Side-chain changes in a minibinder against a Roseibium DUF4087 domain-containing protein

Target, possibly a single domain of the full protein: MDGNWKIFRAAGLSVFLTGALGSGWAAAAETRCGWIQNPTPGNWWFTDADETWTIRTQGTPWEPLGMDRIGDISAGDYRKSNGNYGYGCACAEADTSIYEGEPYITAIHSFTQIPLSRCDSDPALAQ

Starting binder, 88 residues: SISSYYLREFIRLLQEGKRMAESGNATREEKEELFEEFVELFLAAGITRLNRQEQLIRELQENYPEEMDEDATSYLYQIVYRFARRLR

Structure prediction before any mutation:
Amino acid sequence: MDGNWKIFRAAGLSVFLTGALGSGWAAAAETRCGWIQNPTPGNWWFTDADETWTIRTQGTPWEPLGMDRIGDISAGDYRKSNGNYGYGCACAEADTSIYEGEPYITAIHSFTQIPLSRCDSDPALAQ
Amino acid sequence: SISSYYLREFIRLLQEGKRMAESGNATREEKEELFEEFVELFLAAGITRLNRQEQLIRELQENYPEEMDEDATSYLYQIVYRFARRLR
């Protein structure tokens, strides 16, 4: 499944707009900010303003490239929702794909956990 | 708190999902039909926002501790996050 998924690369950020028109540069990976959610072992979602993305679910062998960049969200600013499991707020540079109609994160290039207030105050992220 | 009628209905659907998983023979269509039953139950109960769905999960765990083991809790969270996509 990985490696053959359809991934839209973000449009390249060119210093010069005229150069970007003629180049084949792909855009940088998309930066997305929102909820990083791990309510039970092995189940991970990321919810931004656009979508609730699946990172991985329990019982599958698949996870995105760079999954280890997420780290231990309970060590940061986070909210418990199920025992010691719960969710935090983060920004990530990630690749996404739609597979069989479902939205996935397929790669994580960077991940920064940020204060919960950033997600709490964003009306597009109201839960 | 959530109506005991709806708590029983959610448990019934969860037990159906468990039976499907244990059989290993459920078709994609059968799994999709069960998901649609969850959607209809969420709508009927007015439990469409995550905070209310987390309340549902807590009340199910409190009232049906044997049925709401770790696997059932995981399964219901997967339903919840899939349902969120339906509401955009």

The site consisted of target strands bearing Q37, W45, T52, T54 and the acidic E51 and E102, together with nearby loops. Binder helix 4 presented S74, Y77, Q78, Y81 and R85 to this surface, while binder R49 and L50 lay against the target's last residue, Q127. All structures were computed, and every verdict on binding came from a prediction, not a measurement. Each step was made on, and compared with, the best design so far, called the template.

Step 1. R49Q+D71H was expected to be a much weaker binder. In the template, loop residue R49 rested against target Q127, and D71 of helix 4 grazed target Q58. The variant could not be placed reliably on the target, so its contacts were unknown and neither change could be singled out.

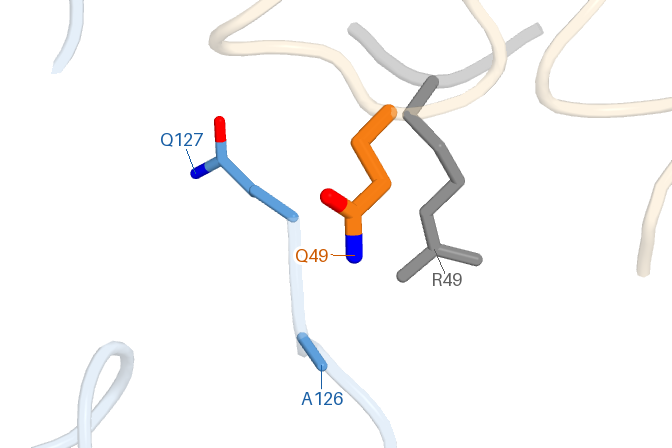
R49Q near target A126 and Q127, with the old side chain gray, the new one orange and target residues blue. Each close-up shows one of several predicted models, with close polar atoms joined by dashes; the discussion ignores those that don't recur across predictions.

Step 2. R49Y+R82Y also gave a design predicted to bind far more weakly. Aromatic rings replaced two flexible, positive side chains, one beside target Q127 and the other, on helix 4, just within reach of target E102. Losing positive charge near an acidic site may have hurt, but no dependable model of the complex emerged to support this.

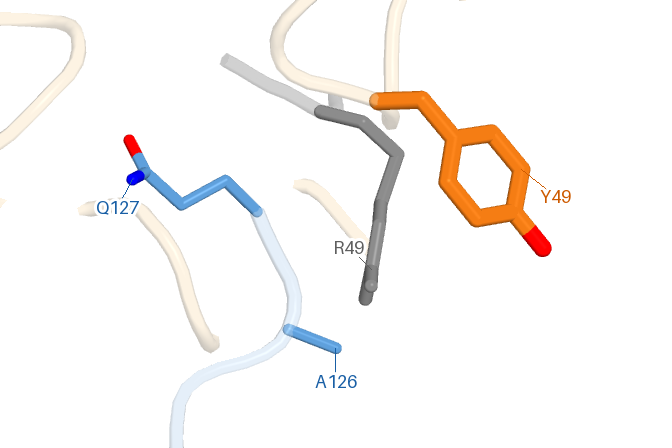
R49Y near target A126 and Q127, with the variant laid onto the template's pose.

Step 3. With Q61W+R85D, a much weaker binder was expected. Binder R85 had formed salt bridges with target E51 and E102, hydrogen-bonded to T54 and the T52 backbone, and leaned on P103. Aspartate kept only the backbone bond and brought a negative charge close to target E51, and the binder shifted. Repulsion was a plausible cause, although W61 in helix 3 also lost the glutamine's slight contact with target N82.

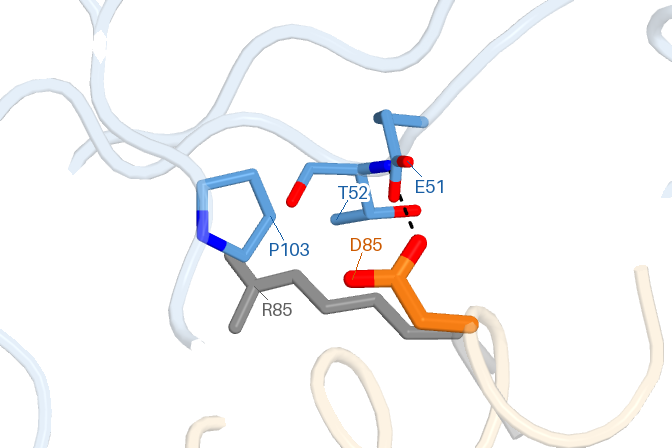
R85D with target E51, T52 and P103, the old binder laid onto the new pose.

Step 4. A84K was expected to make a stronger binder. The alanine, on helix 4, had scarcely reached target T52. Lysine laid its long chain against target T47 and T52 and hydrogen-bonded to Q127. Binder L50 also gained a backbone-to-backbone hydrogen bond with target Q127, while binder Y81 lost its packing against T52. The longer side chain probably helped by reaching surface that alanine left unused. This variant became the template.

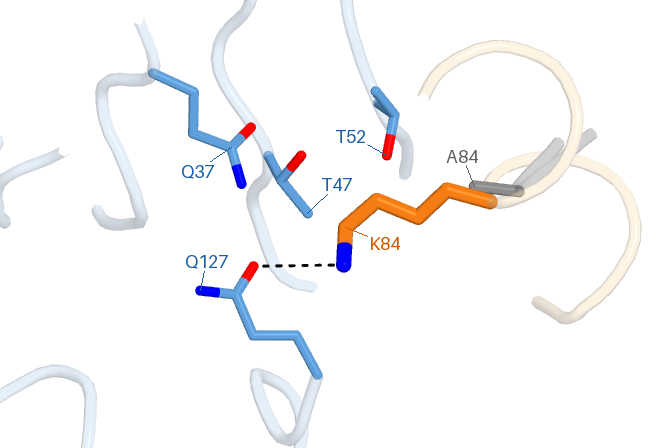
A84K among target Q37, T47, T52 and Q127.

Step 5. R8E left the expected binding about the same, and the template stood. Neither side chain at this helix 1 position made lasting contact with the target, which probably explained why a charge reversal was tolerated. Binder S74 gained packing and a hydrogen bond with target T40, to no evident benefit.

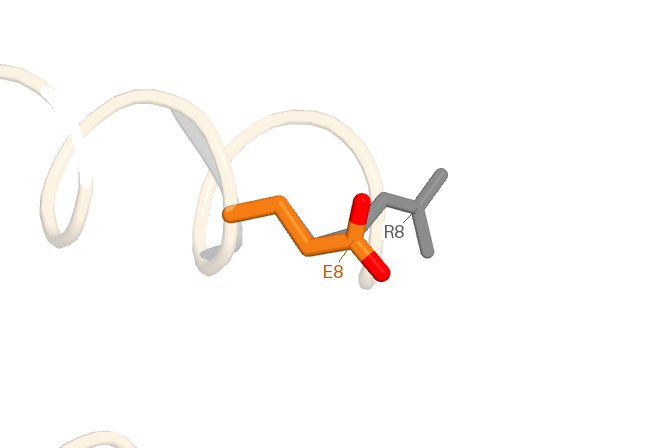
R8E, with no target residue close enough to be drawn.

Step 6. N51F+E54V was predicted to bind about as well as the template and was not kept. Both changes put hydrophobic side chains on helix 3, but neither found a new partner: F51 only brushed target Q127, and V54 lay against target S81, as the old residues had. Binder S74 traded its hydrogen bond with target N43 for one with T40, and binder Y77 left T40 and bonded to the target S81 backbone.

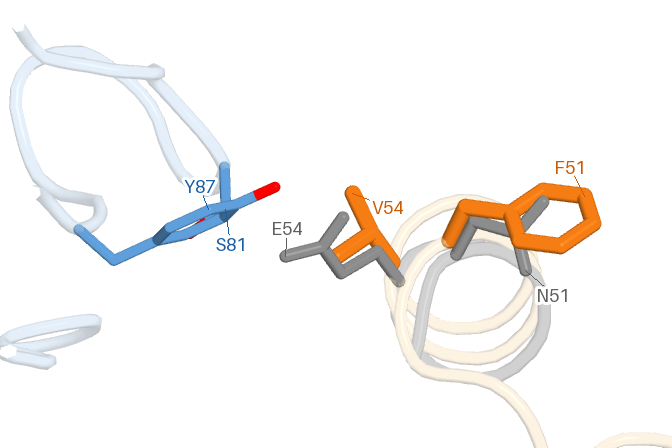
E54V and N51F, with target S81 and Y87.

Step 7. A much weaker binder was expected from K18A+R49L+L50I. Position 18, in helix 1, lay away from the target. Binder L49 sat more closely against target Q127 than the arginine now did, but I50 lost the leucine's contact with target Y87 and its backbone bond to Q127. Binder Q78 and K84 also came away from target T57 and T52, respectively. Isoleucine's branching near the backbone may have fitted poorly, yet this was also another setback involving the loss of R49.

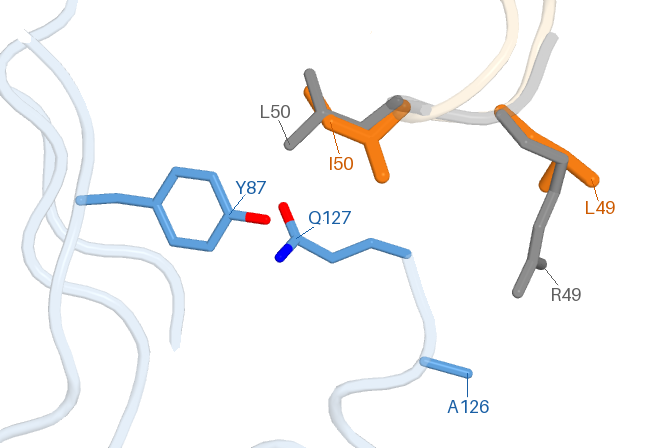
L50I and R49L beside target Y87, A126 and Q127.

Step 8. E54Q+Y81M was expected to be a weaker binder. Binder Q54 preserved the contact with target S81. On helix 4, Y81 had covered target Q37, P39 and W45 and hydrogen-bonded to Q37. Methionine still met Q37 and W45 and reached T52, but gave up P39 and the hydrogen bond. Loss of the tyrosine's flat ring and hydroxyl seemed the likelier cause, though it was not tested alone.

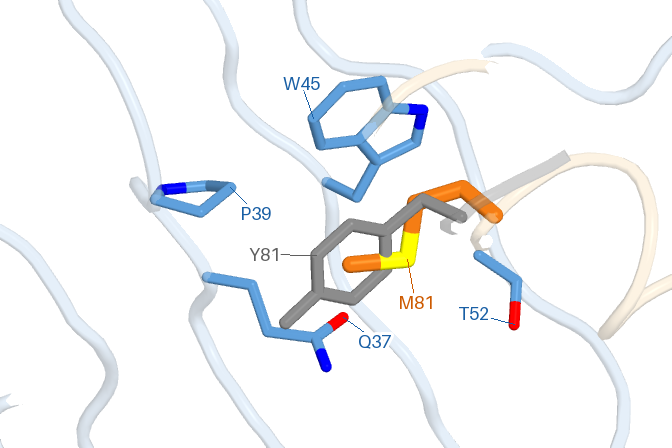
Y81M among target Q37, P39, W45 and T52.

Step 9. For A21K+K84E+R88K, the prediction was a much weaker binder. Binder E84 only skimmed target T52, losing the lysine's contacts with T47 and Q127, and the backbone bond from binder L50 to Q127 disappeared. At the binder's C-terminus, R88 had hydrogen-bonded to the backbone of target D48 and A49; lysine retained only the packing against target E51. Position 21 made no lasting contact. Both the lost bonds and the new negative charge near an acidic patch could have contributed.

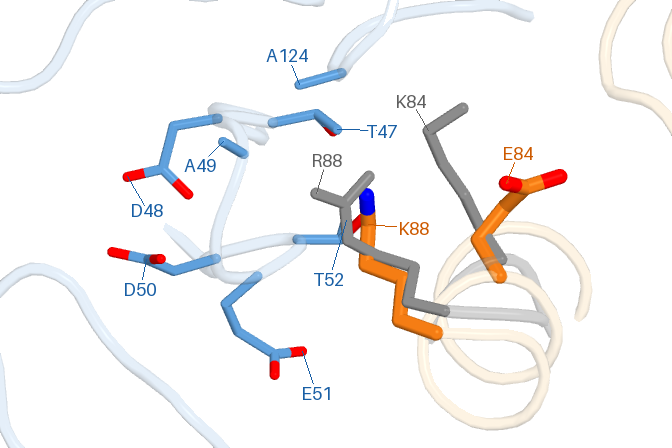
R88K and K84E beside target T47, D48, A49, E51 and T52.

Step 10. Y77R+R88N was expected to bind far more weakly. The ring of binder Y77 had rested on target P39, T40 and N82, while R88 had reached target D48, A49 and E51. The changes thus disturbed contacts at both ends of the helix 4 interface. The variant had no trustworthy docked position, so their separate effects could not be read.

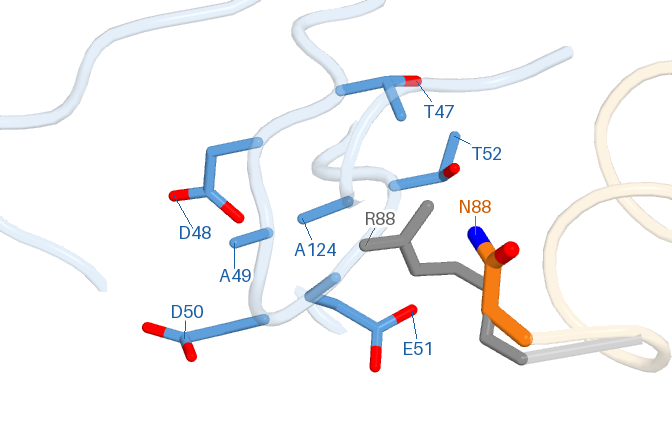
R88N near target D48, A49 and E51, with the variant laid onto the template's pose.

Step 11. L50Q was expected to be neither a stronger nor a weaker binder, and it was set aside. Glutamine, in helix 3, stayed against target Q127 but lost the contact with Y87 and the backbone bond. Binder K84 also lost its contacts with target T47, T52 and Q127. These losses did not explain the unchanged outcome, and they cautioned against attributing steps 4 and 7 to any one of those contacts.

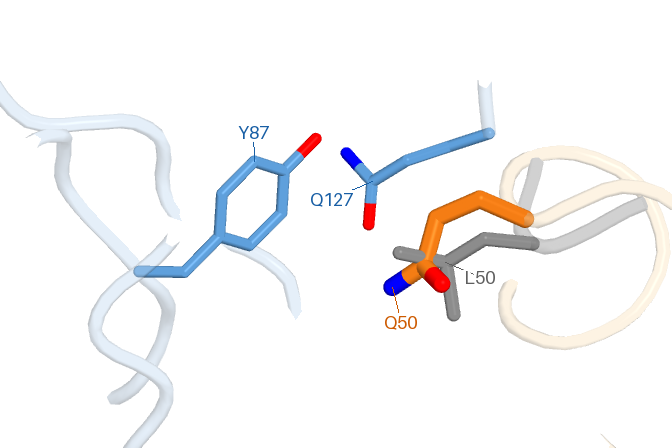
L50Q beside target Y87 and Q127.

Step 12. R85K gave what was expected to be a weaker binder. Lysine kept the salt bridge with target E102, the hydrogen bond to T54 and the contact with P103. It lay against target T52 but no longer bonded to its backbone or bridged to E51, and binder L50 lost its backbone bond to Q127. Arginine's broad guanidinium group can serve several partners at once, which lysine's single amino group apparently could not match in this pose.

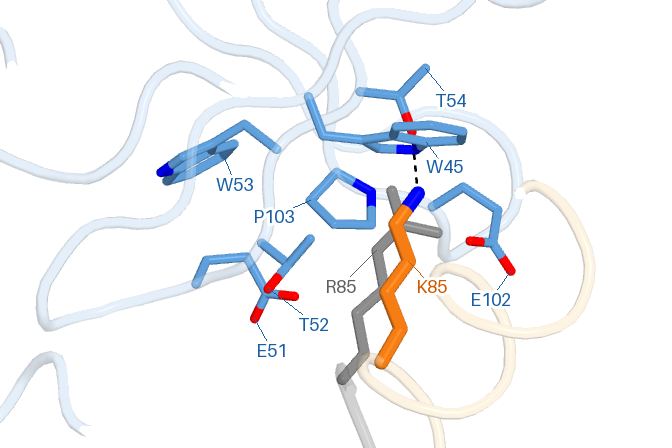
R85K among target E51, T52, T54, E102 and P103.

Step 13. D69E+R82Q+R85H was predicted to be a much weaker binder. The shorter, largely uncharged H85 touched target E102 and P103 and hydrogen-bonded to the G101 backbone, but lost the salt bridges and the bonds to T52 and T54. Binder Q82 stayed at the margin of target E102, and loop position 69 stayed clear of the target. Removing both arginines probably left the target's acidic patch without a good partner.

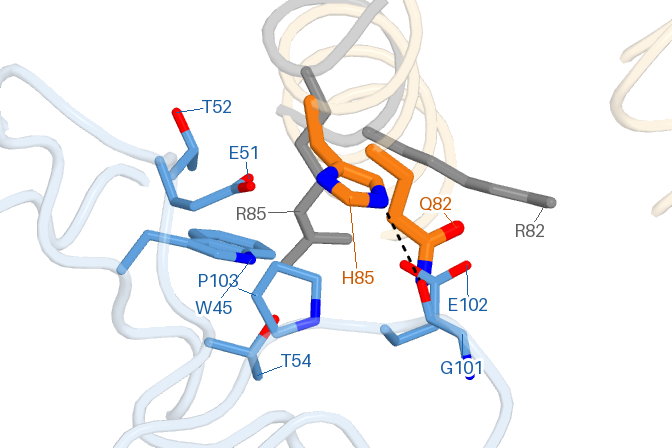
R85H and R82Q, with target E51, T52, T54, G101, E102 and P103.

Step 14. A weaker binder was expected after Y81F+K84M. Binder F81 kept a ring against target Q37 and W45 and met T52, but it left P39 and had no hydroxyl to bond with Q37. Binder M84, despite its length, held none of the lysine's contacts with target T47, T52 and Q127. Each change removed a polar tip, and either could have accounted for the decline.

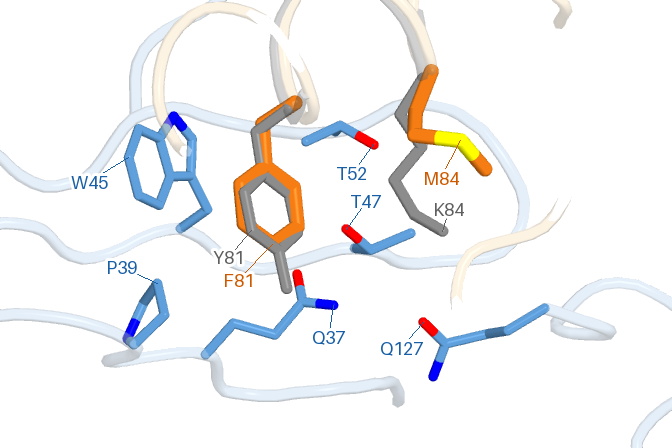
Y81F and K84M among target Q37, P39, W45, T47, T52 and Q127.

Step 15. Q15R+N25E+E54D was expected to be a stronger binder. Positions 15, in helix 1, and 25, in a loop, made no lasting target contact, and the shorter D54 met target S81 as glutamate had. Binder E70 settled against target P41, and S74 moved from target N43 to T40. The same shifts had occurred in designs predicted to be weaker, so the contacts did not explain the gain. All three changes entered the template.

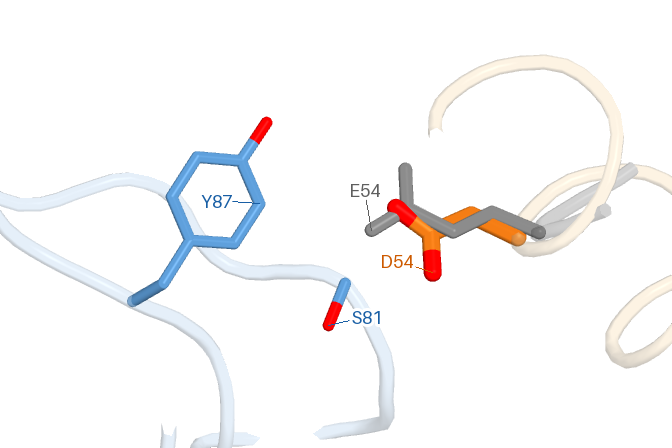
E54D with target S81 and Y87.

Step 16. With N51E+D69G, the design was expected to be a stronger binder. The new binder E51, like the asparagine, only grazed target Q127, and position 69 remained out of contact. Binder S74 returned from target T40 to N43, and E70 left P41. Glycine might have eased the loop before helix 4, but the contacts offered no clear reason. Both changes were carried forward.

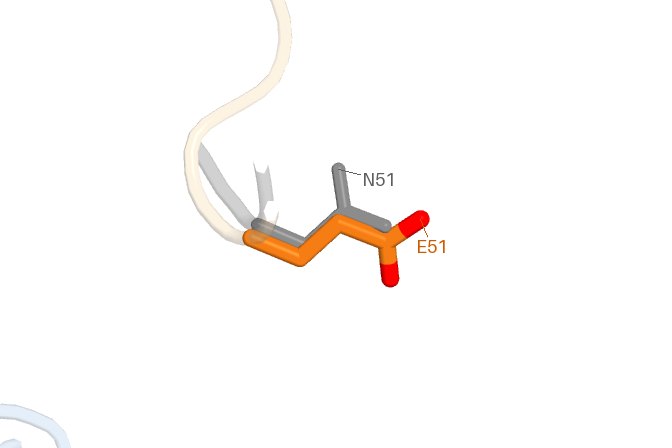
N51E, with no target residue close enough to be drawn.

Step 17. Y75W+Y77S+Y81F was expected to bind more weakly than the new template. Position 75, on helix 4, made no lasting contact with either side chain. The small binder S77 touched and hydrogen-bonded to target T40 but could not span P39 and N82, and binder Q61 lost its bond to N82. Binder F81 kept all the tyrosine's packing but not its hydrogen bond to target Q37. The missing ring at 77 and the missing hydroxyl at 81 were both plausible causes.

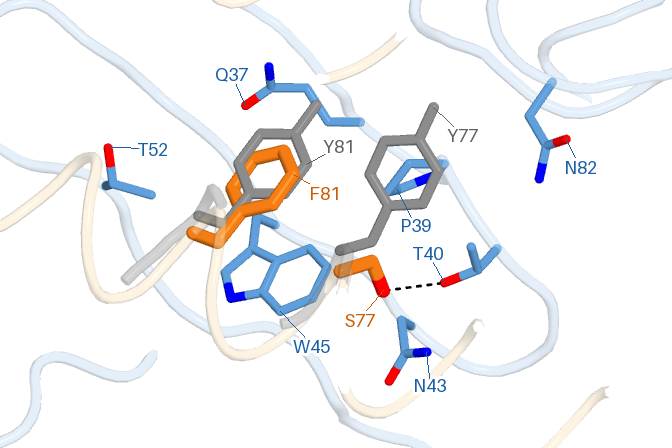
Y81F and Y77S among target Q37, P39, T40, W45 and N82.

Step 18. R85N was expected to be about as strong a binder as the template, which was retained. Asparagine lay against target T52 and kept the bond to its backbone, but lost the arginine's other contacts. The pose shifted, binder Y81 reached target T52, and binder R82 took over the salt bridge with E102. This rearrangement probably compensated, suggesting that the positive charge need not come from position 85.

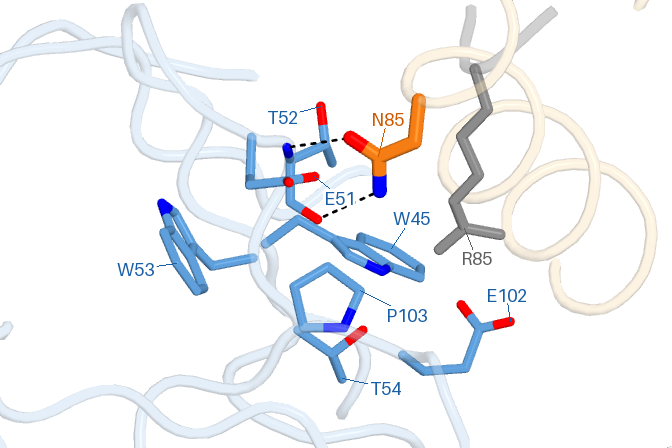
R85N with target E51, T52, T54, E102 and P103.

The best design was the template from step 16, carrying Q15R+N25E+N51E+E54D+D69G+A84K. It was expected to be a much stronger binder than the starting design, and its interface was modelled with confidence.

Final binder: SISSYYLREFIRLLREGKRMAESGEATREEKEELFEEFVELFLAAGITRLERQDQLIRELQENYPEEMGEDATSYLYQIVYRFKRRLR

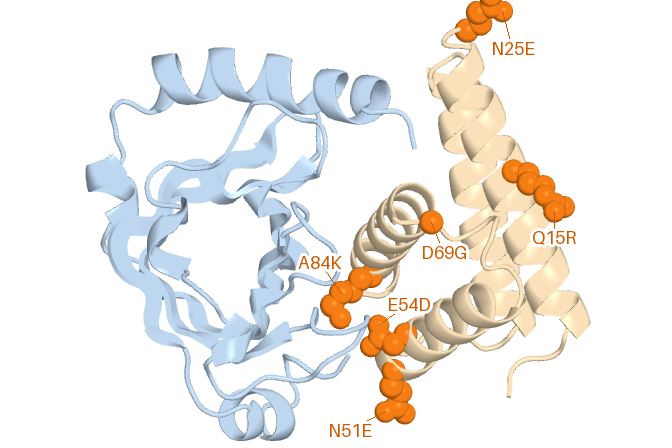
The final complex, with the target pale blue, the binder pale orange and side chains that differ from the start shown as orange spheres.

For this target, the predictions favored an interface carried by helix 4, with aromatic rings in the middle and long, positive side chains at the C-terminal end. Binder Y77 covered target P39, T40 and N82, and Y81 covered P39 and W45 while hydrogen-bonding to Q37. Every design that replaced either tyrosine was predicted to be weaker, though always alongside other changes. The polar binder residues S74 and Q78 supplied hydrogen bonds around target N43.

Lysine at binder position 84, reaching target T47, T52 and Q127, was the only gain traced to a single change. At 85 the predictions favored arginine over lysine for pairing with target E51 and E102, while asparagine was tolerated in a shifted pose where R82 supplied the charge. Binder R88, which bonded to the backbone of target D48 and A49, and R49, beside Q127, also seemed worth keeping, although neither was changed alone. Position 50 accepted leucine or glutamine, and hydrophobic side chains at 51 and 54 together added nothing. The predictions argued against acidic residues at binder positions 84 and 85, against removing the arginines at 82 and 85 together, and against assuming that a chemically similar side chain would preserve a hydrogen bond.